The target was a DOMON domain-containing protein from Roseobacter.

Target sequence: MLKSICALPLLPWAGAARAAGQIIDGDVSFDWHHTHERLTCALRAPTKGWLAVGFNADKTLKGTRFVMAALAKGVERVEDRIAVVPTHAQVETLGLSSALTDTEITHTQGGSILRFSYPVTFRDQPRLSLAPDSTVHLMLAWSQDTDFDHHSAWRKHYDITL

Starting minibinder: QEELEFESDEEYMDYSYKMMKKAFRKIIREYKKTGKLNKKLVSKFGNYRSFAAEDYKDPSDDKEYMKVYKEYYKIKKENGLVDEDDDDDFDDDD

This is the structural model for those sequences.
């Protein structure tokens, strides 16, 4: 199910390449590119409920680092979470600060767009790397409800090279 | 936080569902007894299945879990913790 890396935009310098990629799976699309030690991402999904994007160094659910987001009655809720026992938790409840920057969730005519950036390394999870050429287990999901306790309506896993 | 080790995502998810059913029942019991929703417990016992493996059983196939979850969801909706303007059907996966 991997899609080819997106064509780069016109570049101002010869020979420069930007690490970029895209997955398109039906009505869901996920884009990424690197900017100076950060992975910048956009997830598009056919829902006005919650969206989520997760990364793991291993092909497992436990330990997944993920963003979970919804826009409800004009209020953005964008959370940095880790899959822990028994479920998952906002990183702040684990004594960490959110690693997310440049977050935005917006509604479109047919769905939502979640944008965010993560650093390419995580002090609390040193085995997880989002640097160029890293392999990760990527997880995408969405639900029709903005309640984060509502189960996903759609979920897919990918093994990708960033 | 427990440092349990699981041999598979299925084992992890089974444990997660077991613990979430227990948490939902506790919240429901307190609500029925006091008439007031304990929002601190709701915040503490977060979502159970954002990223279940594609081949893991659907929660809609667990009638006991779905009964407990539907009651929990209704209580949250009555207390303004979910969007009442969204006439959601619990059968999103069905």
């Amino acid at each position: 199910m991997l899609k080819s890396i997106c064509a780069l935009p016109l570049l101002p310098w010869a020979g420069a390449a930007r690490a970029a990629g895209q997955i398109i799976d039906g009505d869901v699309s996920f884009d990424w590119h690197h900017t100076h030690e950060r992975l910048t991402c956009a997830l598009r999904a056919p829902t006005k409920g919650w969206l989520a994007v997760g990364f793991n160094a291993d092909k497992t659910l436990k330990g997944t680092r993920f963003v979970m987001a919804a826009l409800a009655k004009g209020v953005e809720r964008v959370e940095d979470r880790i899959a822990v026992v028994p479920t998952h938790a906002q990183v702040e409840t684990l004594g960490l600060s959110s690693a997310l920057t440049d977050t935005e969730i917006t509604h479109t005519q047919g769905g939502s767009i979640l944008r965010f950036s993560y650093p390419v390394t995580f002090r609390d999870q040193p085995r997880l790397s989002l640097a160029p050429d890293s392999t990760v287990h990527l997880m995408l999901a969405w639900s029709q409800d903005t309640d984060f306790d509502h189960h996903s309506a759609w979920r897919k896993h990918y093994d990708i090279t960033l | 936080q427990e440092e349990l080790e699981f041999e598979s995502d299925e084992e992890y998810m089974d444990y997660s569902y077991k613990m979430m059913k227990k948490a939902f029942r506790k919240i429901i019991r307190e609500y029925k007894k006091t008439g007031k929703l304990n929002k601190k417990l709701v915040s503490k016992f977060g979502n159970y299945r954002s990223f279940a493996a594609e081949d893991y059983k659907d929660p809609s196939d667990d009638k006991e879990y779905m009964k407990v979850y539907k009651e929990y969801y209704k209580i949250k909706k009555e207390n303004g913790l979910v969007d009442e303007d969204d006439d959601d059907d619990f059968d999103d996966d069905d």

All structures and binding outcomes here were computed, and none was measured in an assay.

The first design, M13F, loosened the binder's predicted hold on the target. Met13, in the binder's first helix, had rested against target Leu61. A rigid ring may fit there less easily than a flexible chain, but the mutant gave no reliable pose to confirm this.

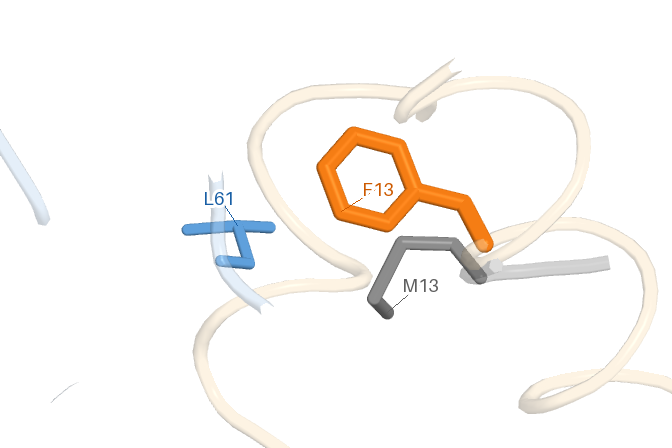
M13F is shown beside target Leu61, with the old side chain gray, the new one orange and target residues blue. Dashes in these pictures mark polar contacts in a single prediction; the text counts only contacts that most of the models share.

R49M+E54D appeared neutral in the predictions. The binder's Arg49 had sat near the like charge of target Arg155, whereas methionine made a backbone hydrogen bond to target Ser152. The shorter Asp54 still touched target Lys156 but lost glutamate's hydrogen bond to the His157 backbone. Gain and loss may have cancelled.

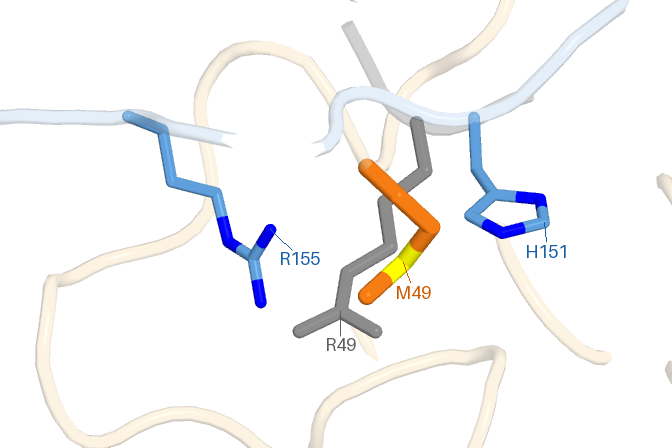
R49M is shown with target His151 and Arg155.

With D86Q, predicted engagement improved over the starting design. Asp86, in a loop of the binder's acidic tail, had lain close to target Asp145. Neutral glutamine settled against that same residue, probably because the repulsion was gone. This design became the current lead.

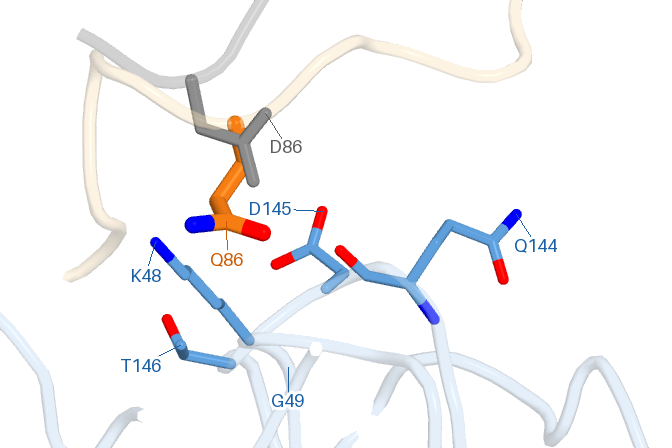
D86Q is shown with target Gln144, Asp145 and Thr146.

For S50A, modelled binding was essentially unchanged. Serine and alanine in this binder loop both lay against target Trp50, suggesting that the contact did not need a hydroxyl. Binder Glu54 lost its hydrogen bond to the target's His157 backbone at no evident cost.

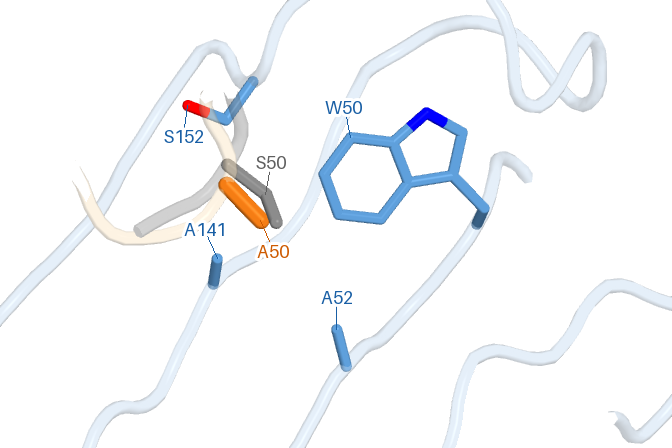
S50A is shown with target Trp50, Ala52, Ala141 and Ser152.

L4A+F51I loosened the predicted hold. The binder's Phe51 had nestled among target Ala52, Leu61, Phe66 and Met139, while isoleucine met Trp50 instead. Binder Leu4 had only grazed target Lys62, to which alanine made a backbone hydrogen bond. Losing the ring from a hydrophobic patch seemed the likelier cause, though neither mutation was tried alone.

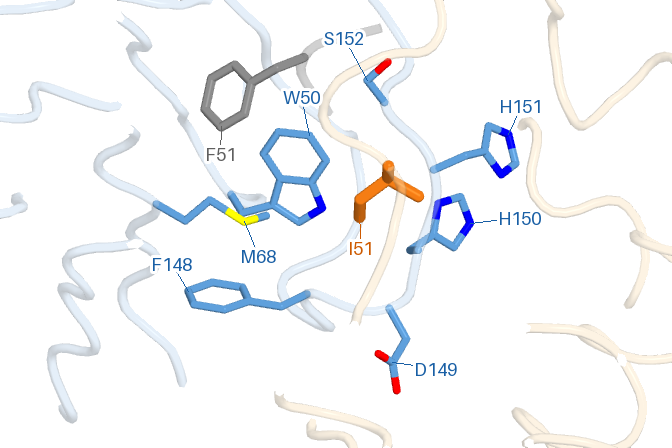
F51I is shown near target Trp50 and Met68, with the old binder overlaid on the new pose.

The calculations suggested that D9S compromised binding. Asp9, in the binder's first helix, had touched target Thr60 and Leu61 and hydrogen-bonded to the Leu61 backbone. Serine retained only the touch on Leu61, and was probably too short to supply the rest in this pose.

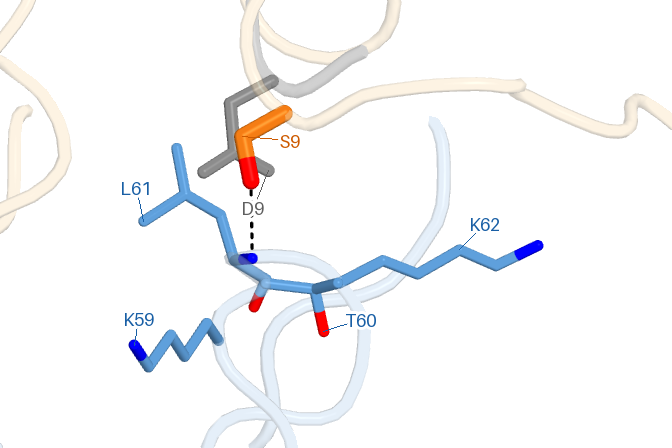
D9S is shown with target Lys59, Thr60, Leu61 and Lys62.

Under F45L, predicted engagement fell far below the current lead's. The binder's Phe45 had made no persistent target contact, and leucine just brushed target Asp149. Elsewhere, binder Met20 left target Thr87 and binder Glu54 lost its bond to target His157. These changes hardly explained so large a drop, and the ring may have been supporting the binding loop's shape.

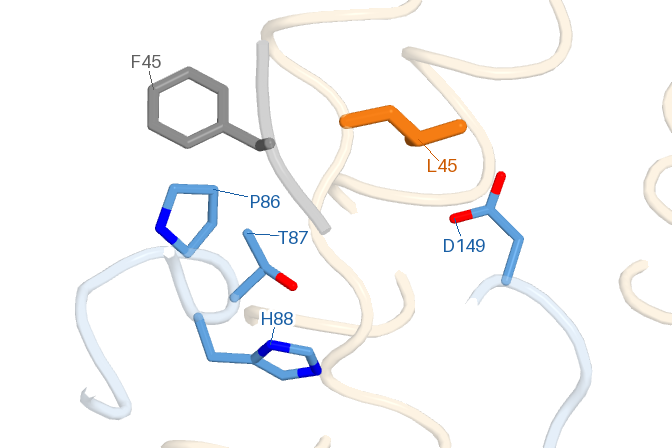
F45L is shown with target Pro86, Thr87, His88 and Asp149.

With Y69F, expected binding stayed about the same. The ring in the binder's third helix still lay on target Asp149 and His150, but the hydroxyl's bond to Asp147 was gone. Binder Gln86 meanwhile gained hydrogen bonds to target Asp145 and Thr146. The hydroxyl seemed dispensable.

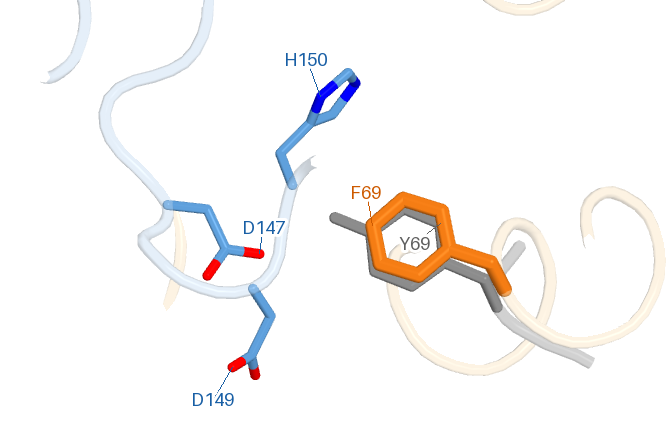
Y69F is shown with target Asp147, Asp149 and His150.

F6H left the binder with a looser predicted hold. Phe6, in its N-terminal loop, had covered target Val85, while the more polar histidine found no lasting partner. Binder Tyr12 picked up contact with Val85, apparently without making up the loss.

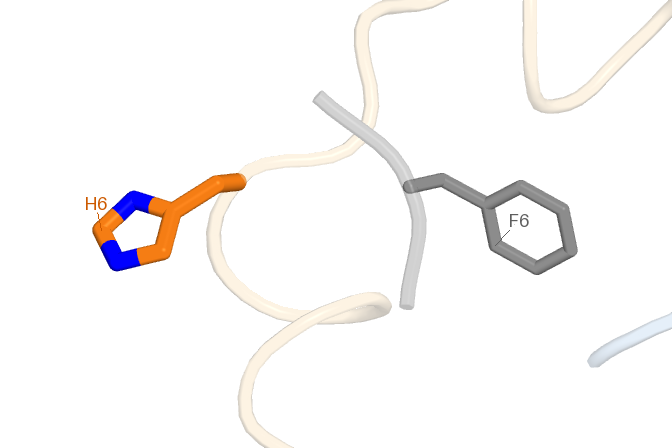
F6H is shown with the old binder overlaid on the new pose and no target residue near enough to draw.

In the model, L4M+Y69K appeared to impair binding. The binder's Met4 reached target Val85 and made a backbone hydrogen bond to Lys62. Binder Lys69 bonded to the target's Asp149 backbone but gave up the ring's packing on Asp149 and His150, and binder Tyr72 and Tyr73 lost contacts with the same acidic loop. Since phenylalanine had been tolerated, the missing ring was a plausible cause, though it was not isolated.

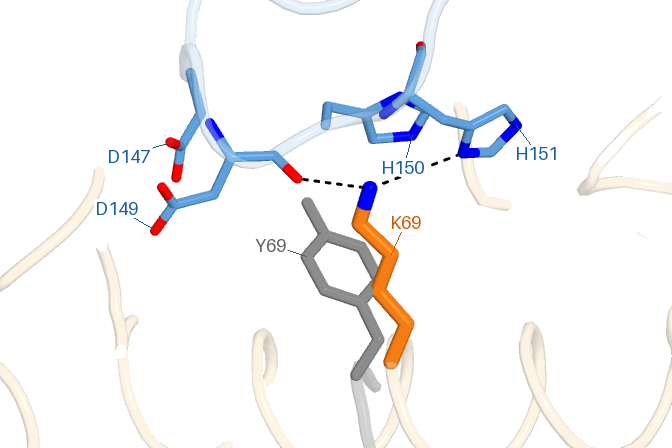
Y69K is shown with target Asp147, Asp149, His150 and His151.

For D9F, predicted engagement was comparable to the current lead's. The pose shifted, and the binder's new ring met target Lys62, Gly63 and Arg127 instead of Thr60 and Leu61. Binder Phe6 and Tyr12 lost contacts, while binder Glu3 formed a salt bridge with target Arg123. Unlike serine, phenylalanine seemed to offset the loss of aspartate through a different arrangement.

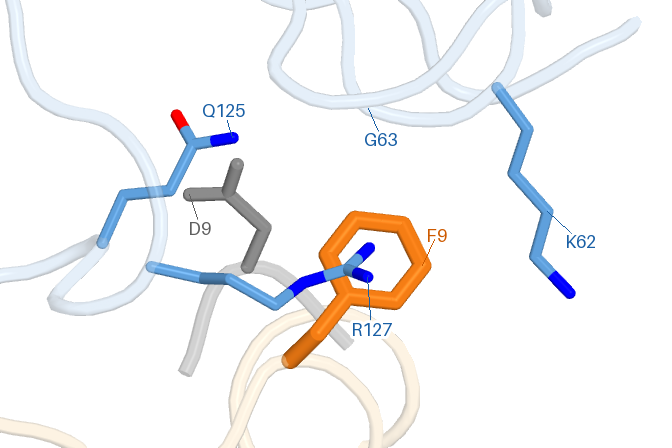
D9F is shown with target Lys62, Gly63 and Arg127, with the old binder overlaid on the new pose.

With R49S+Y69F, binding was predicted to improve. The binder's Arg49 had lain on target His151, whereas serine lightly touched Met68, His88, Phe148 and His150. Binder Phe69 kept the ring contacts with target Asp149 and His150. Y69F alone had been neutral, which pointed to Ser49 or the combination, perhaps because a small residue let the loop settle better. Both mutations entered the current lead.

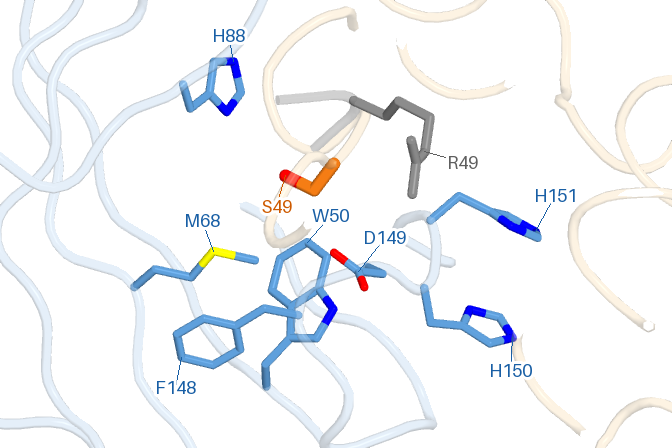
R49S is shown with target Met68, His88, Phe148, His150 and His151.

Y12E loosened the computed hold. Tyr12, in the binder's first helix, had lain across target Leu61 and Lys62 and bonded to the Val84 backbone. Glutamate bonded to the Leu61 and Lys62 backbones and touched Leu61 and Val85, but binder Asp9 lost its contacts with that target loop. A second acid so near Asp9 may have unsettled it.

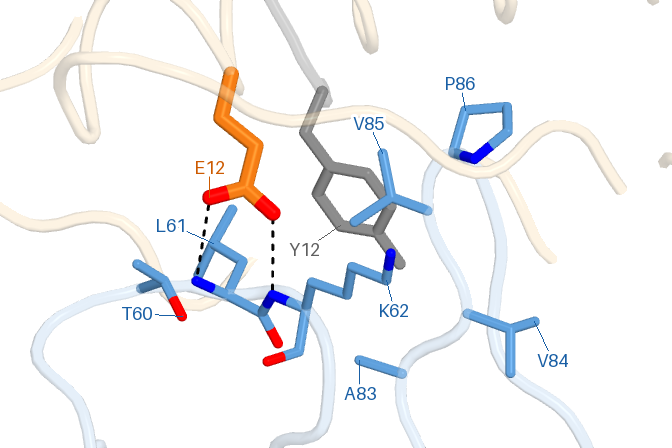
Y12E is shown with target Leu61, Lys62, Val84 and Val85.

The predictions suggested that Y17L was neutral. Tyr17, in the binder's first helix, had only skimmed target His151, and leucine made no consistent contact. The position seemed peripheral.

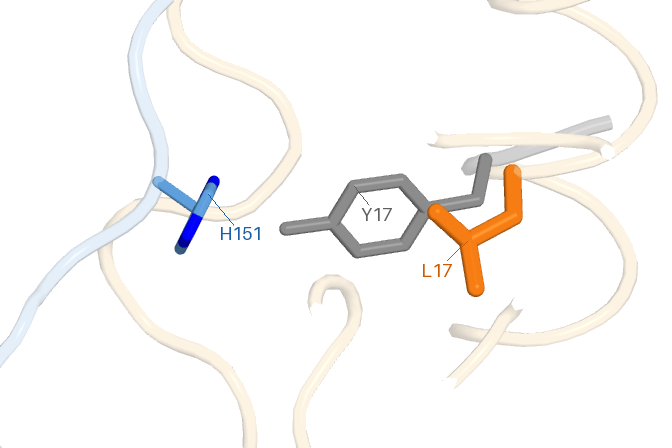
Y17L is shown with target His151.

Y48P raised predicted engagement above the current lead's. Proline in the binder's loop kept tyrosine's contact with target Thr87 but lost a backbone hydrogen bond to Asp149. Binder Tyr12 and Met20 regained contact with target Thr87, and binder Asp9 bonded to target Thr60. Proline restricts the backbone and may have held the loop in a favorable shape. The mutation was carried forward.

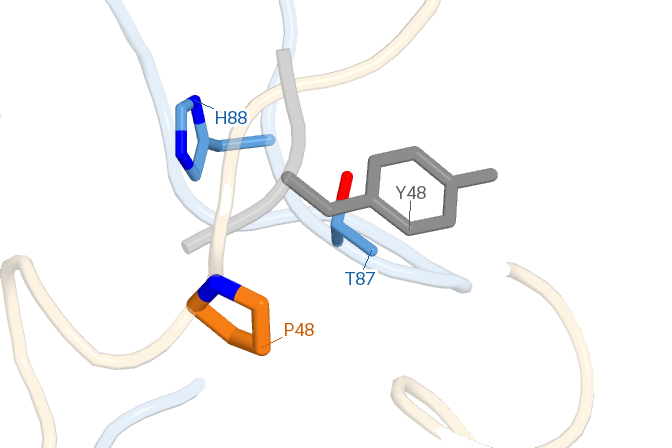
Y48P is shown with target Thr87 and His88, with the old binder overlaid on the new pose.

For Q1D, predicted binding remained much as it was. The binder's terminal glutamine had no stable partner, and aspartate touched target Val85. A contact from a probably mobile chain end seemed to add little.

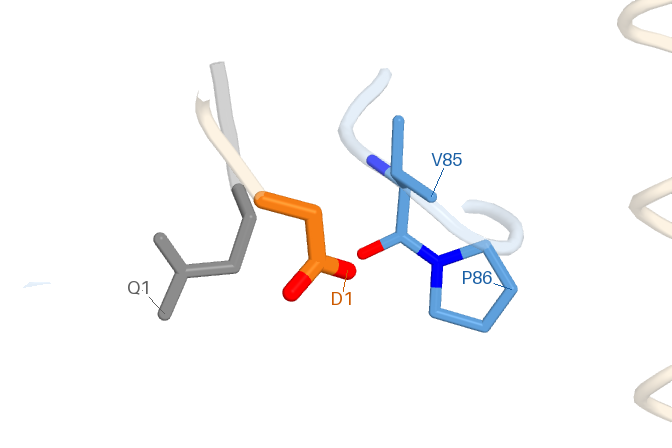
Q1D is shown with target Val85 and Pro86.

Q1I made the modelled hold neither tighter nor looser. Like glutamine, isoleucine at the binder's N-terminus formed no regular target contact, so the position appeared indifferent to the chemistries tried.

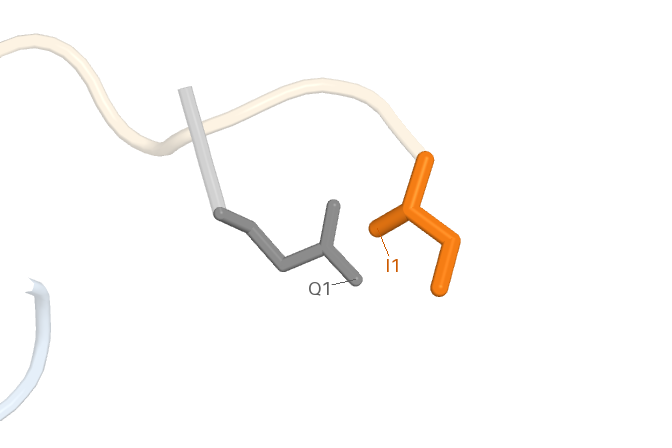
Q1I is shown with the old binder overlaid on the new pose and no target residue within drawing range.

G46E+N47G appeared to compromise predicted binding severely, and the pose changed. The binder's Gly46 had made backbone hydrogen bonds to target Thr87 and His88. Glutamate kept the His88 bond and formed a salt bridge with target Arg77, but came near the like charge of Asp147. Binder Asn47 had hydrogen-bonded to target His88, Phe148 and Asp149 and lain along Asp149 to His151, while glycine kept only a backbone bond to Asp149. Either mutation could have disrupted this closely fitted loop.

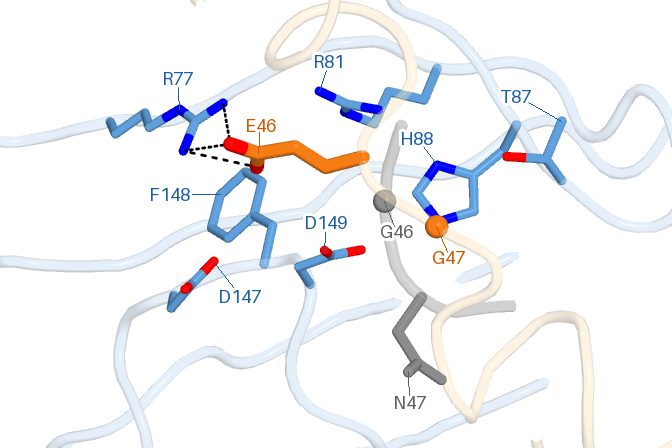
G46E+N47G is shown with target Arg77, Thr87, His88, Asp147, Phe148 and Asp149.

The best design overall was Y48P+R49S+Y69F+D86Q. Its predicted binding was far better than the starting design's, and its interface was modelled with confidence.

Final sequence: QEELEFESDEEYMDYSYKMMKKAFRKIIREYKKTGKLNKKLVSKFGNPSSFAAEDYKDPSDDKEYMKVFKEYYKIKKENGLVDEDQDDDFDDDD

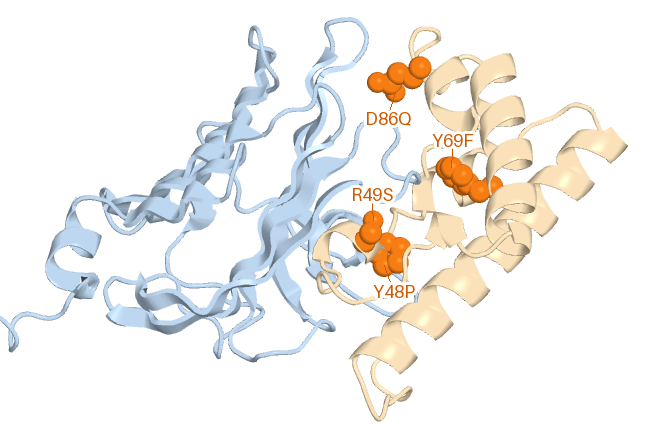
The final complex is shown with the target pale blue, the binder pale orange and the mutated side chains as orange spheres.

The predictions favored a binder whose central loop fitted between the target's Thr87 and His88 and its stretch from Phe148 to His157. In the binder, that meant an aromatic Phe45, Gly46 and Asn47 for hydrogen bonds to the target backbone, a rigid Pro48 and a small Ser49, which in the final model bonded to target Ser152. Binder Phe51 supplied a ring for the patch around target Leu61 and Phe66.

On one flank, the target's Thr60 to Lys62 and Val84 to Thr87 were best served by aromatic residues at binder positions 6 and 12, a flexible methionine at 13 and, in this pose, a hydrogen-bonding aspartate at 9. On the other, the target's acidic loop from Asp145 to His150 suited a ring at binder position 69 and neutral glutamine at 86, supported by the binder's Tyr72, Tyr73 and salt-bridging Lys76, none of which was varied. Binder positions 1, 17 and 50 tolerated the substitutions tried. The predictions argued against placing acids beside the target's aspartates, removing the interface rings and, above all, replacing the binder's Phe45 or its Gly46 and Asn47 pair.